# An antibody Fv against the helical face of a DUF721 protein

The binder covered a largely helical surface of a bacterial DUF721 domain-containing protein, where hydrophobic side chains lay among serines and charged residues.

Target sequence: MRKKNTELLSDVIRQVLREHHLDRPLNEKRLIESWPLVLGTNIMQYTSELVVKNRILYVTLTSSVLRHDLFMSREEIKKSLNDRVGVEVIVDIVFK

Starting Fv: VH: QVQLVQSGAEVKKPGSSVKVSCKASGGTLSNVRISWVRQAPGQGLEYLGYILPAIDWARYNQKFKGRVTITADKSTSTAYMELSSLRSEDTAVYYCARTDFDEETGKSRAYWGQGTMVTVSS VL: DVVMTQSPLSLPVTLGQPASISCRSSQSLPKEFGYIYLYWFQQRPGQSPRRLIYKVSNRDSGVPDRFSGSGSGTDFTLKISRVEAEDVGVYYCMQFLPFPATFGQGTKLEIK

Predicted complex (target, then binder):
């Protein structure tokens, strides 16, 4: 953070959240909200669990073809999710 | 039994685009993969990409560098493959292939369309 | 991309005799969810491909039991215990993981 006071209000709010270790839950929420934005809204009817723990996104899918085929794309999906948040929230995705 | 019926043969000029349809008779497009594969005359098979119609998720072979677009319309049970910036080496038979997965048994079934000849010539 | 190499590329066989087709991958194919994603297809003259074997060794519905698949790591085999006239065509192996899916060059089976 620069010492000069030319920062936008939103940048100051982000810095305050980071300094108080509050940005992690917000970033995890934004990552989870990105799930249907990356995979399309229809994914939600097949997603029964979606949670971030220890920098891993755990996804429970009720369709075996989605589970297998999305697993095969997990690095691409991970990159897209992290990119939408703007920081590396997760380092892996586990499909179950 | 599911049948896949593809659109008819096309003759195209270099630089143009082609869009091939693949209509499924019977069954829904939930819990299936639709793949596109091509075969140049006298040659082997080449994988283009696939779509998961349930979620409209498509994945492409990087070789085509964004020239291929795969879509599906669940209301008509039809998948589409569009190939742009056509070149003579794109002359091939284009196949759609459907893979069903039985959640309870883990068994898989596969169905192929009849193929669509696309000829690219000046 | 994973390169799939078939041998032989041409396979003349006497009717009623066994046939064996080899498929080798350029890298060990991963096992995920208990499966290796290795497939075999048959393309009869003038027809679309037909899947024979999925996930190394599972026969598709309607495929005769004279067809069998096996293998692991980099080495996979399709066997036909007794070749029949209807078996004429080109056989392809394909791997689906890692992406993109890639096919072998094909093996043309002919009756001597």
């Amino acid at each position: 953070m620069r010492k000069k006071n030319t920062e936008l209000l939103s940048d100051v709010i982000r810095q305050v959240l980071r300094e108080h270790h509050l940005d992690r839950p917000l970033n995890e929420k934004r990552l989870i909200e990105s799930w249907p934005l990356v995979l399309g809204t229809n994914i939600m009817q097949y997603t029964s669990e979606l949670v971030v723990k220890n920098r891993i996104l755990y996804v429970t899918l009720t369709s075996s073809v989605l589970r297998h085929d999305l697993f095969m794309s997990r690095e691409e999906i991970k990159k897209s999710l992290n990119d939408r948040v703007g920081v590396e929230v997760i380092v892996d995705i586990v499909f179950k | 039994q599911v049948q896949l019926v593809q659109s008819g043969a096309e003759v195209k000029k270099p630089g143009s685009s082609v869009k091939v349809s693949c209509k499924a008779s019977g069954g829904t497009l939930s819990n299936v993969r639709i793949s596109w594969v091509r075969q140049a005359p006298g040659q082997g098979l080449e994988y283009l990409g696939y779509i998961l119609p349930a979620i409209d998720w498509a994945r492409y072979n990087q070789k085509f560098k964004g020239r291929v677009t795969i879509t599906a319309d669940k209301s008509t049970s039809t998948a589409y493959m569009e190939l742009s910036s056509l070149r003579s080496e794109d002359t091939a038979v284009y196949y759609c292939a459907r893979t069903d997965f039985d959640e309870e048994t883990g068994k898989s079934r596969a169905y192929w369309g009849q193929g669509t000849m696309v000829t690219v010539s000046s | 991309d994973v390169v799939m190499t078939q041998s032989p590329l041409s396979l003349p066989v006497t009717l009623g005799q066994p046939a064996s087709i080899s498929c080798r991958s350029s890298q060990s194919l991963p096992k995920e969810f208990g499966y290796i994603y290795l497939y075999w297809f048959q393309q009869r003259p003038g027809q679309s491909p037909r899947r024979l074997i999925y996930k190394v060794s599972n026969r598709d519905s309607g495929v005769p039991d004279r067809f069998s698949g096996s293998g692991s790591g980099t080495d996979f085999t399709l066997k036909i215990s007794r070749v029949e006239a209807e078996d004429v065509g080109v056989y392809y192996c394909m791997q689906f993981l890692p992406f993109p899916a890639t096919f072998g060059q094909g093996t043309k089976l002919e009756i001597k």

All structures and binding effects were computed, not measured, and may be mistaken. Binder residues carry the prefix H: or L: for the heavy or light chain, target residues carry none, and numbering is sequential along each chain. Each step edited the best design so far, called the template.

## The helix bearing Ser64 and Asp69

Step 1 combined H:E103D + L:L97N. H:Glu103 in CDR-H3 had rested against Ser64, and L:Leu97 in CDR-L3 against Met72. In silico, the pair raised affinity, and it entered the template. Both contacts survived, and H:Asp103 added a salt bridge to Arg67. The shorter acid may have placed its charge better, although neither edit was tested alone.

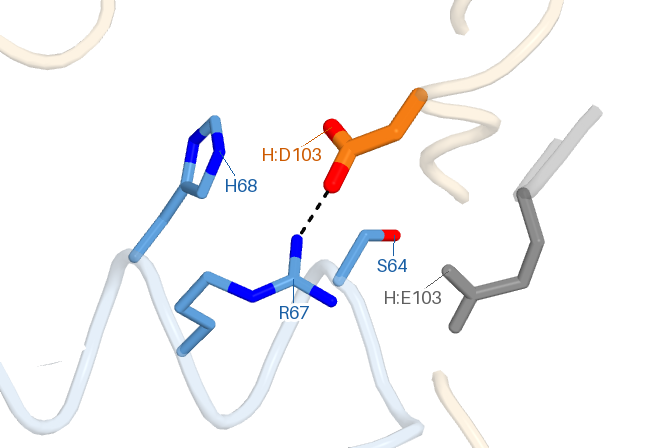
H:E103D near Ser64, Arg67 and His68, with the old binder overlaid on the new pose, the old side chain gray, the new one orange and target residues blue. Each close-up shows one of several predicted models, with close polar atoms joined by dashes; some don't hold up in repeat predictions, and the text doesn't count them.

Step 2, H:D103Y, replaced the aspartate that touched Ser64 and paired with Arg67. The edit pushed predicted binding downward and was dropped. Tyrosine still met Ser64 but could not form the salt bridge, suggesting that charge mattered more here than bulk.

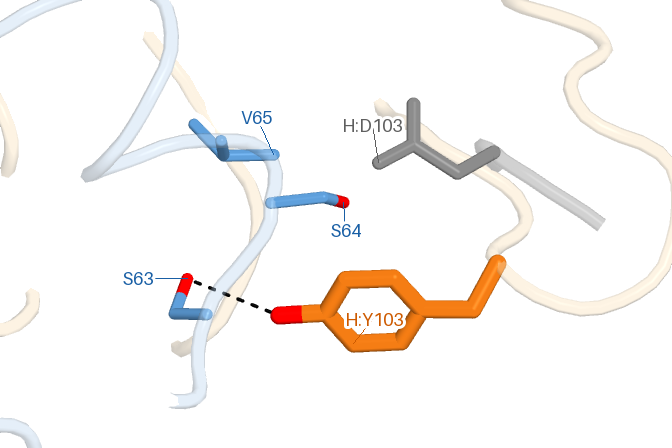
H:D103Y near Ser63, Ser64 and Val65, with the old binder overlaid on the new pose.

Step 3 made H:L52A + H:A54H in CDR-H2, where the leucine had contacted Leu66 and Asp69, and the alanine Tyr46. Per the model, the pair probably impaired recognition, and the template stood. H:His54 reached Tyr46 and Leu66, but H:Ala52 only grazed Leu66, and H:Ile55 lost Leu70. Hydrogen bonds gained elsewhere apparently failed to offset the thinner packing and the loss of CDR-H3 contacts with Ser64.

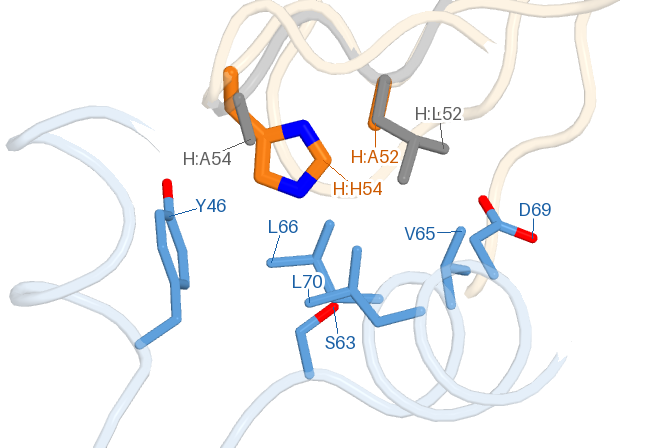
H:L52A + H:A54H among Tyr46, Leu66, Asp69 and Leu70.

Step 4 joined H:R33T + L:P98E. H:Arg33 in CDR-H1 had formed a salt bridge with Asp69, whereas L:Pro98 had no stable contact. With these edits introduced, predicted affinity rose, and both were kept. H:Thr33 hydrogen-bonded to Asp69, and L:Glu98 brushed Met72. New hydrogen bonds linked H:Tyr50 to the Asp69 backbone and the L:Phe96 backbone to His68, while H:Asp103 lost its salt bridge. The gain may have reflected this wider resettling and could not be assigned to either edit.

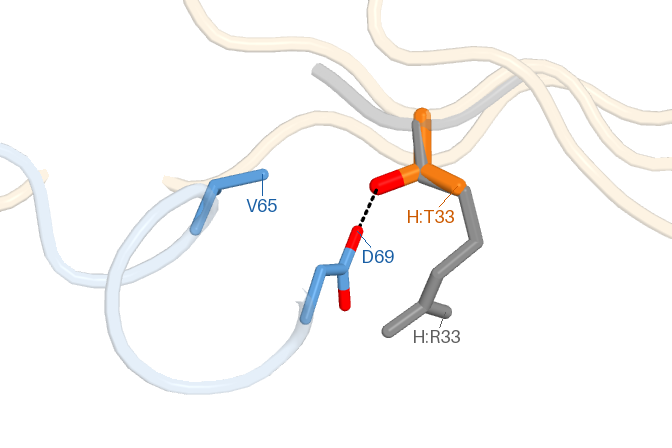
H:R33T beside Val65 and Asp69.

## CDR-H1 and CDR-L1

Step 5, H:V32I, enlarged a residue that only skimmed Val65. Computed binding by the variant resembled that of the template, which was retained. Isoleucine made the same marginal contact, so its extra carbon seemed to find little to engage.

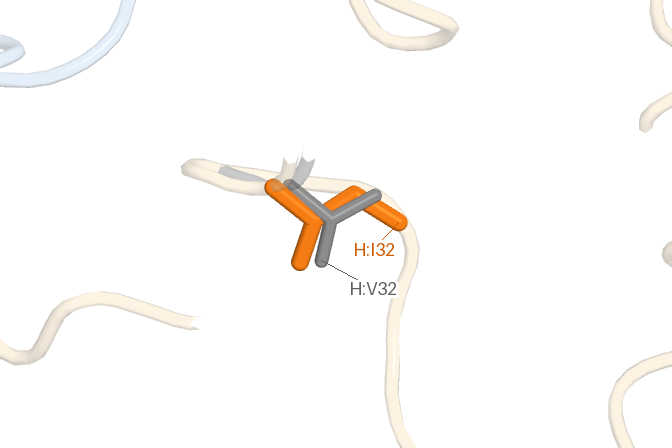
H:V32I, with no target residue near enough to be drawn.

Step 6, L:Y37L, removed an aromatic ring that lay against His68. In silico, the edit lowered affinity sharply and was discarded. Leucine still touched His68, so the contacts did not explain the size of the loss. A flat ring may fit against histidine better than a branched side chain does.

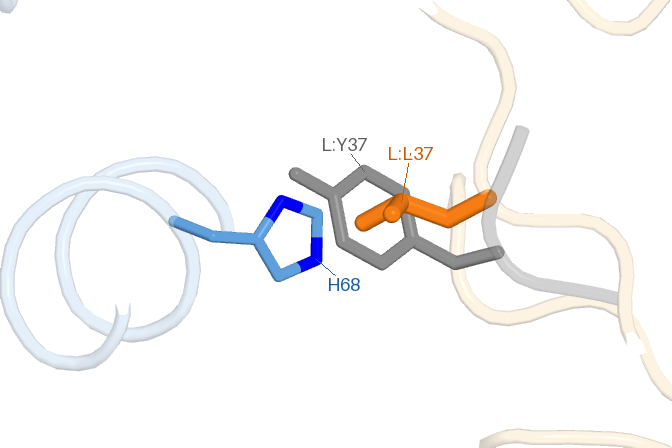
L:Y37L beside His68.

Step 7, H:N31I + H:D103S, changed residues that hydrogen-bonded to Ser63 and Ser64, respectively. The pair pushed modelled binding far downward and was not kept. H:Ile31 settled against Tyr46 and Val65, H:Ser103 made no lasting contact, and H:Phe101 left Ser64. Losing the bonds to both serines was a plausible cause, though their shares could not be separated.

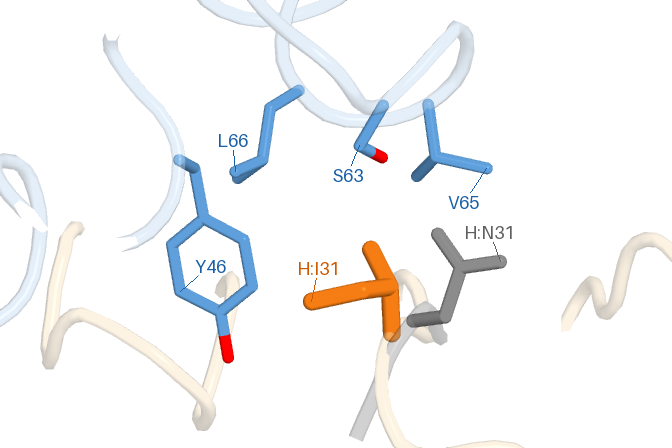
H:N31I among Tyr46, Ser63, Val65 and Leu66.

Step 8, H:N31Y + H:V32N, replaced the asparagine bonded to Ser63 and the valine at the edge of Val65. Per the model, recognition was probably much impaired, leaving the template unchanged. H:Tyr31 leaned on Tyr46 without bonding to Ser63, and H:Asn32 remained peripheral. H:Asp102 gained a hydrogen bond to Ser64, but H:Phe101 and H:Asp103 lost their hold on it, suggesting that the disturbance spread to CDR-H3.

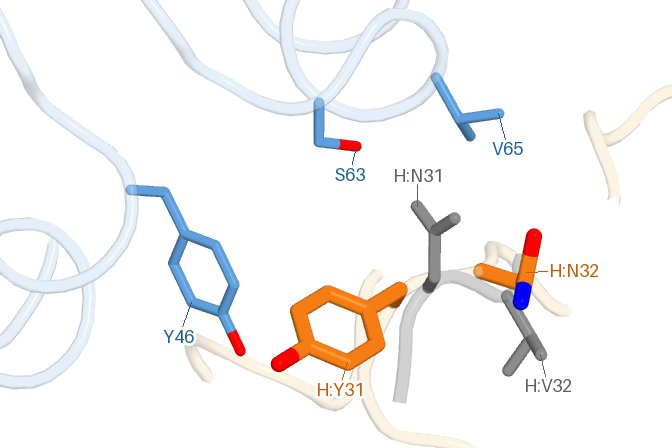
H:N31Y + H:V32N near Tyr46, Ser63 and Val65.

## The surface from Ser63 to Glu76

Step 9 made H:R59W + L:F96Y. H:Arg59 had hydrogen-bonded to Ser73 and the Met72 backbone and formed a salt bridge with Glu76, while L:Phe96 had engaged His68 and Met72. With the pair introduced, predicted affinity fell, and it was set aside. H:Trp59 scarcely reached Ser73 and Glu76. L:Tyr96 kept His68 and traded Met72 for packing and a hydrogen bond at Asp69. Loss of the arginine's polar network was a likely contributor, but it was not isolated.

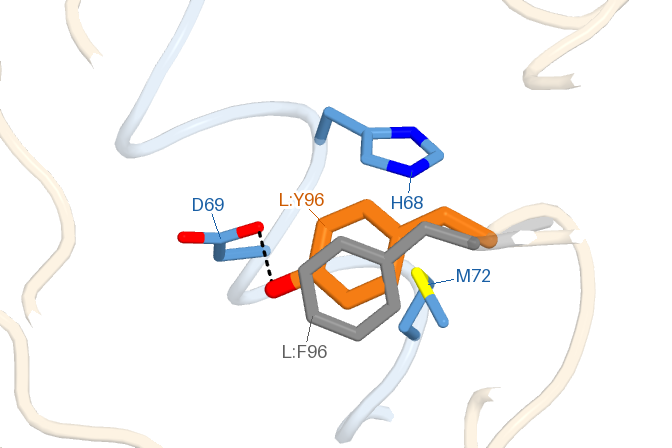
L:F96Y near His68, Asp69 and Met72.

Step 10, L:F33I + L:Y37T, changed two CDR-L1 aromatics. L:Phe33 had spanned Arg67, His68, Phe71 and Phe95, and L:Tyr37 had touched His68. Predicted binding by the variant trailed far behind that of the template, which stood. L:Ile33 retained only Phe71, while L:Thr37 hydrogen-bonded to His68 and L:Glu32 gained a salt bridge to Arg74. These polar gains seemed a poor substitute for aromatic packing, consistent with step 6.

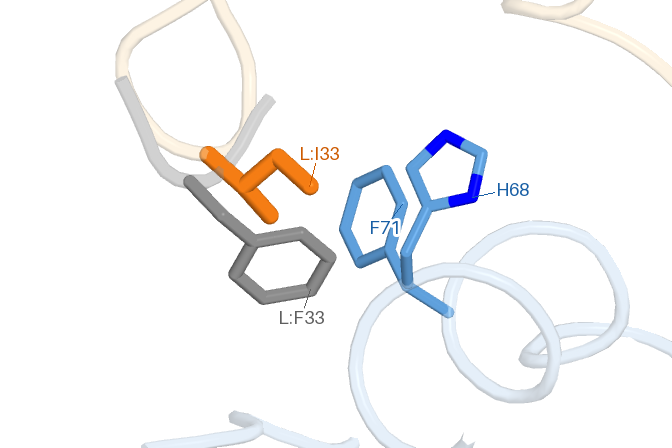
L:F33I near His68 and Phe71, with the old binder overlaid on the new pose.

Step 11, H:N31W, changed only the hydrogen-bond partner of Ser63. In silico, the edit greatly lowered affinity and was rejected. Tryptophan lay against Tyr46, the Ser63 bond vanished, and contacts from CDR-H3 to Ser64 and from H:Ile55 to Leu70 were lost. Together with steps 7 and 8, this implied that packing against Tyr46 could not replace a small polar residue at Ser63.

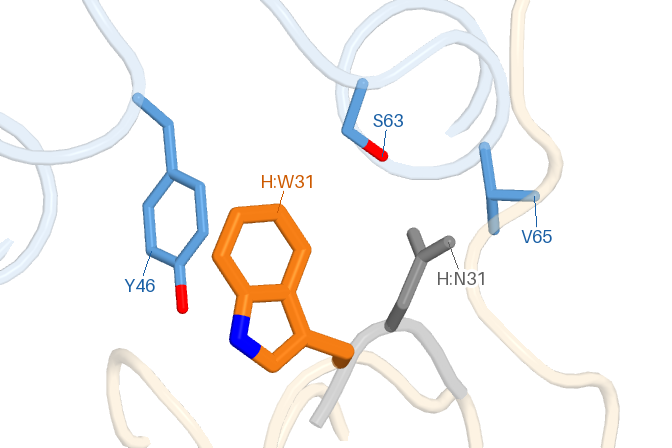
H:N31W near Tyr46, Ser63 and Val65.

## CDR-H2 and CDR-H3

Step 12 combined H:I55L + H:D103K. H:Ile55 had nestled among Asn42, Ile43, Tyr46, Leu66 and Leu70, and H:Asp103 had bonded to Ser64. The pair drove predicted binding steeply downward and was dropped. The variant could not be placed reliably on the target, so its contacts remained unknown. Altered branching in a hydrophobic patch and a reversed charge near Arg67 were only possible explanations.

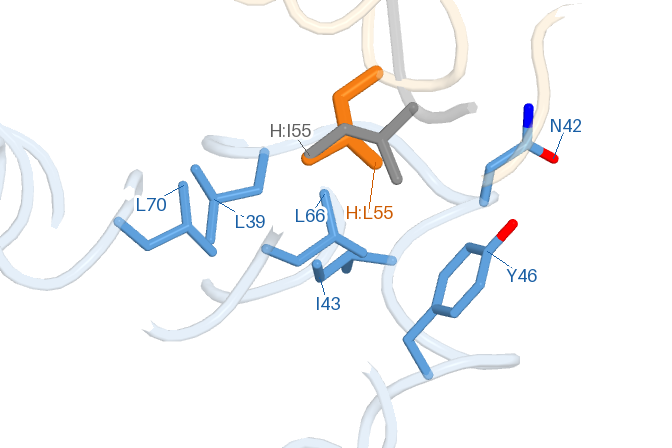
H:I55L with Asn42, Ile43, Tyr46, Leu66 and Leu70.

Step 13, H:S108T, altered a CDR-H3 residue with no persistent target contact. Per the model, it probably left recognition intact, and the template kept its serine. Threonine likewise did not engage the target, which presumably explained the neutral result, although H:Asp103 gained packing against Ser64.

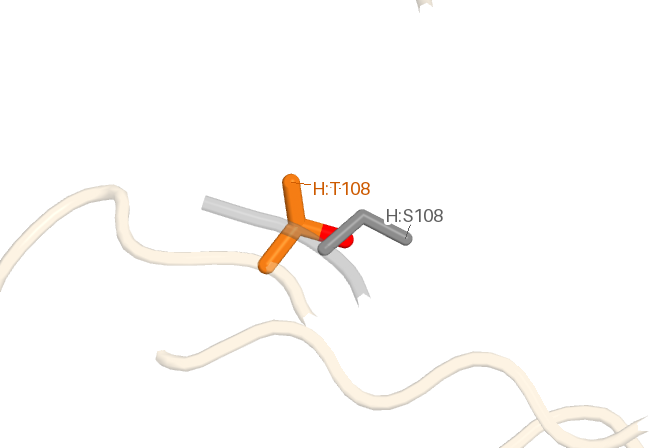
H:S108T, with no target residue near enough to be drawn.

Step 14, H:F101S, exchanged a ring resting on Ser64 for a small hydroxyl side chain. With this edit introduced, computed affinity rose, and the variant became the template. H:Ser101 hydrogen-bonded to both the side chain and backbone of Ser64 and touched Val65, while the H:Asp102 backbone also bonded to Ser64. Satisfying these polar groups near the start of the helix apparently outweighed the loss of H:Ile55 contacts with Tyr46 and Leu66.

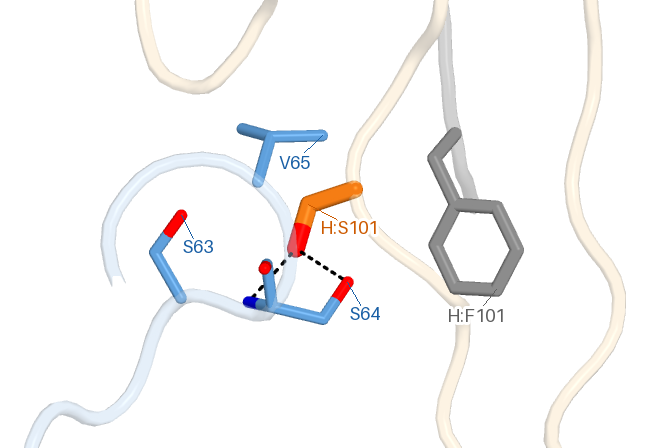
H:F101S beside Ser63, Ser64 and Val65.

Step 15, H:L52V, shortened a leucine that touched Val65, Leu66, Asp69 and Leu70. Predicted binding by the variant trailed that of the template, so leucine stayed. Valine reached only Asp69. H:Ile55 regained Tyr46 and Leu66 but lost Leu70, and H:Ser101 lost its bond to the Ser64 backbone. In keeping with step 3, the position appeared to need the reach of leucine.

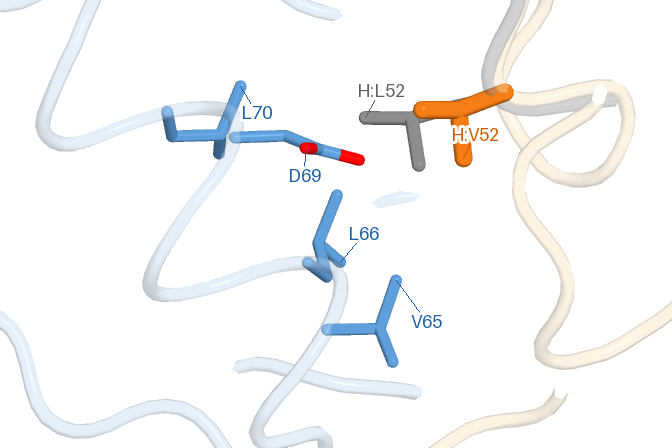
H:L52V among Val65, Leu66, Asp69 and Leu70.

## The interface as a whole

The best design came from step 14 and carried H:R33T + H:F101S + H:E103D + L:L97N + L:P98E. It was predicted to bind far better than the start, and its interface was modelled with confidence.

Final Fv: VH: QVQLVQSGAEVKKPGSSVKVSCKASGGTLSNVTISWVRQAPGQGLEYLGYILPAIDWARYNQKFKGRVTITADKSTSTAYMELSSLRSEDTAVYYCARTDSDDETGKSRAYWGQGTMVTVSS VL: DVVMTQSPLSLPVTLGQPASISCRSSQSLPKEFGYIYLYWFQQRPGQSPRRLIYKVSNRDSGVPDRFSGSGSGTDFTLKISRVEAEDVGVYYCMQFNEFPATFGQGTKLEIK

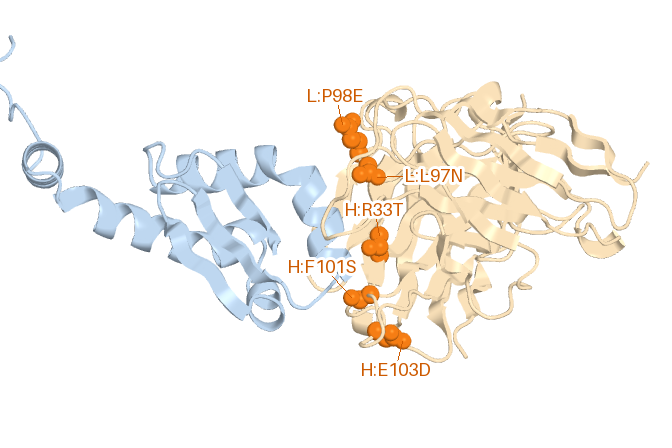
The final complex, with the target pale blue, the binder pale orange and side chains that differ from the start as orange spheres.

The predictions favored small polar side chains facing Ser63 and Ser64, namely H:Asn31 and H:Ser101, with the acidic H:Asp103 nearby. The hydrophobic patch of Leu39, Ile43, Leu66, Leu70 and Ile77 was covered by the large nonpolar H:Leu52, H:Ile55 and H:Trp57. H:Thr33 and H:Tyr50 supplied hydrogen bonds to Asp69, and H:Arg59 to Ser73 and the Met72 backbone. His68, Phe71 and Met72 suited the aromatic rings of L:Phe33, L:Tyr37, L:Phe96 and L:Phe99.

Single edits argued against bulk in place of H:Asn31, a shorter residue for H:Leu52, tyrosine for H:Asp103 and loss of the L:Tyr37 ring. On the weaker evidence of paired edits, the predictions also favored leaving H:Ile55, H:Arg59 and L:Phe33 unchanged.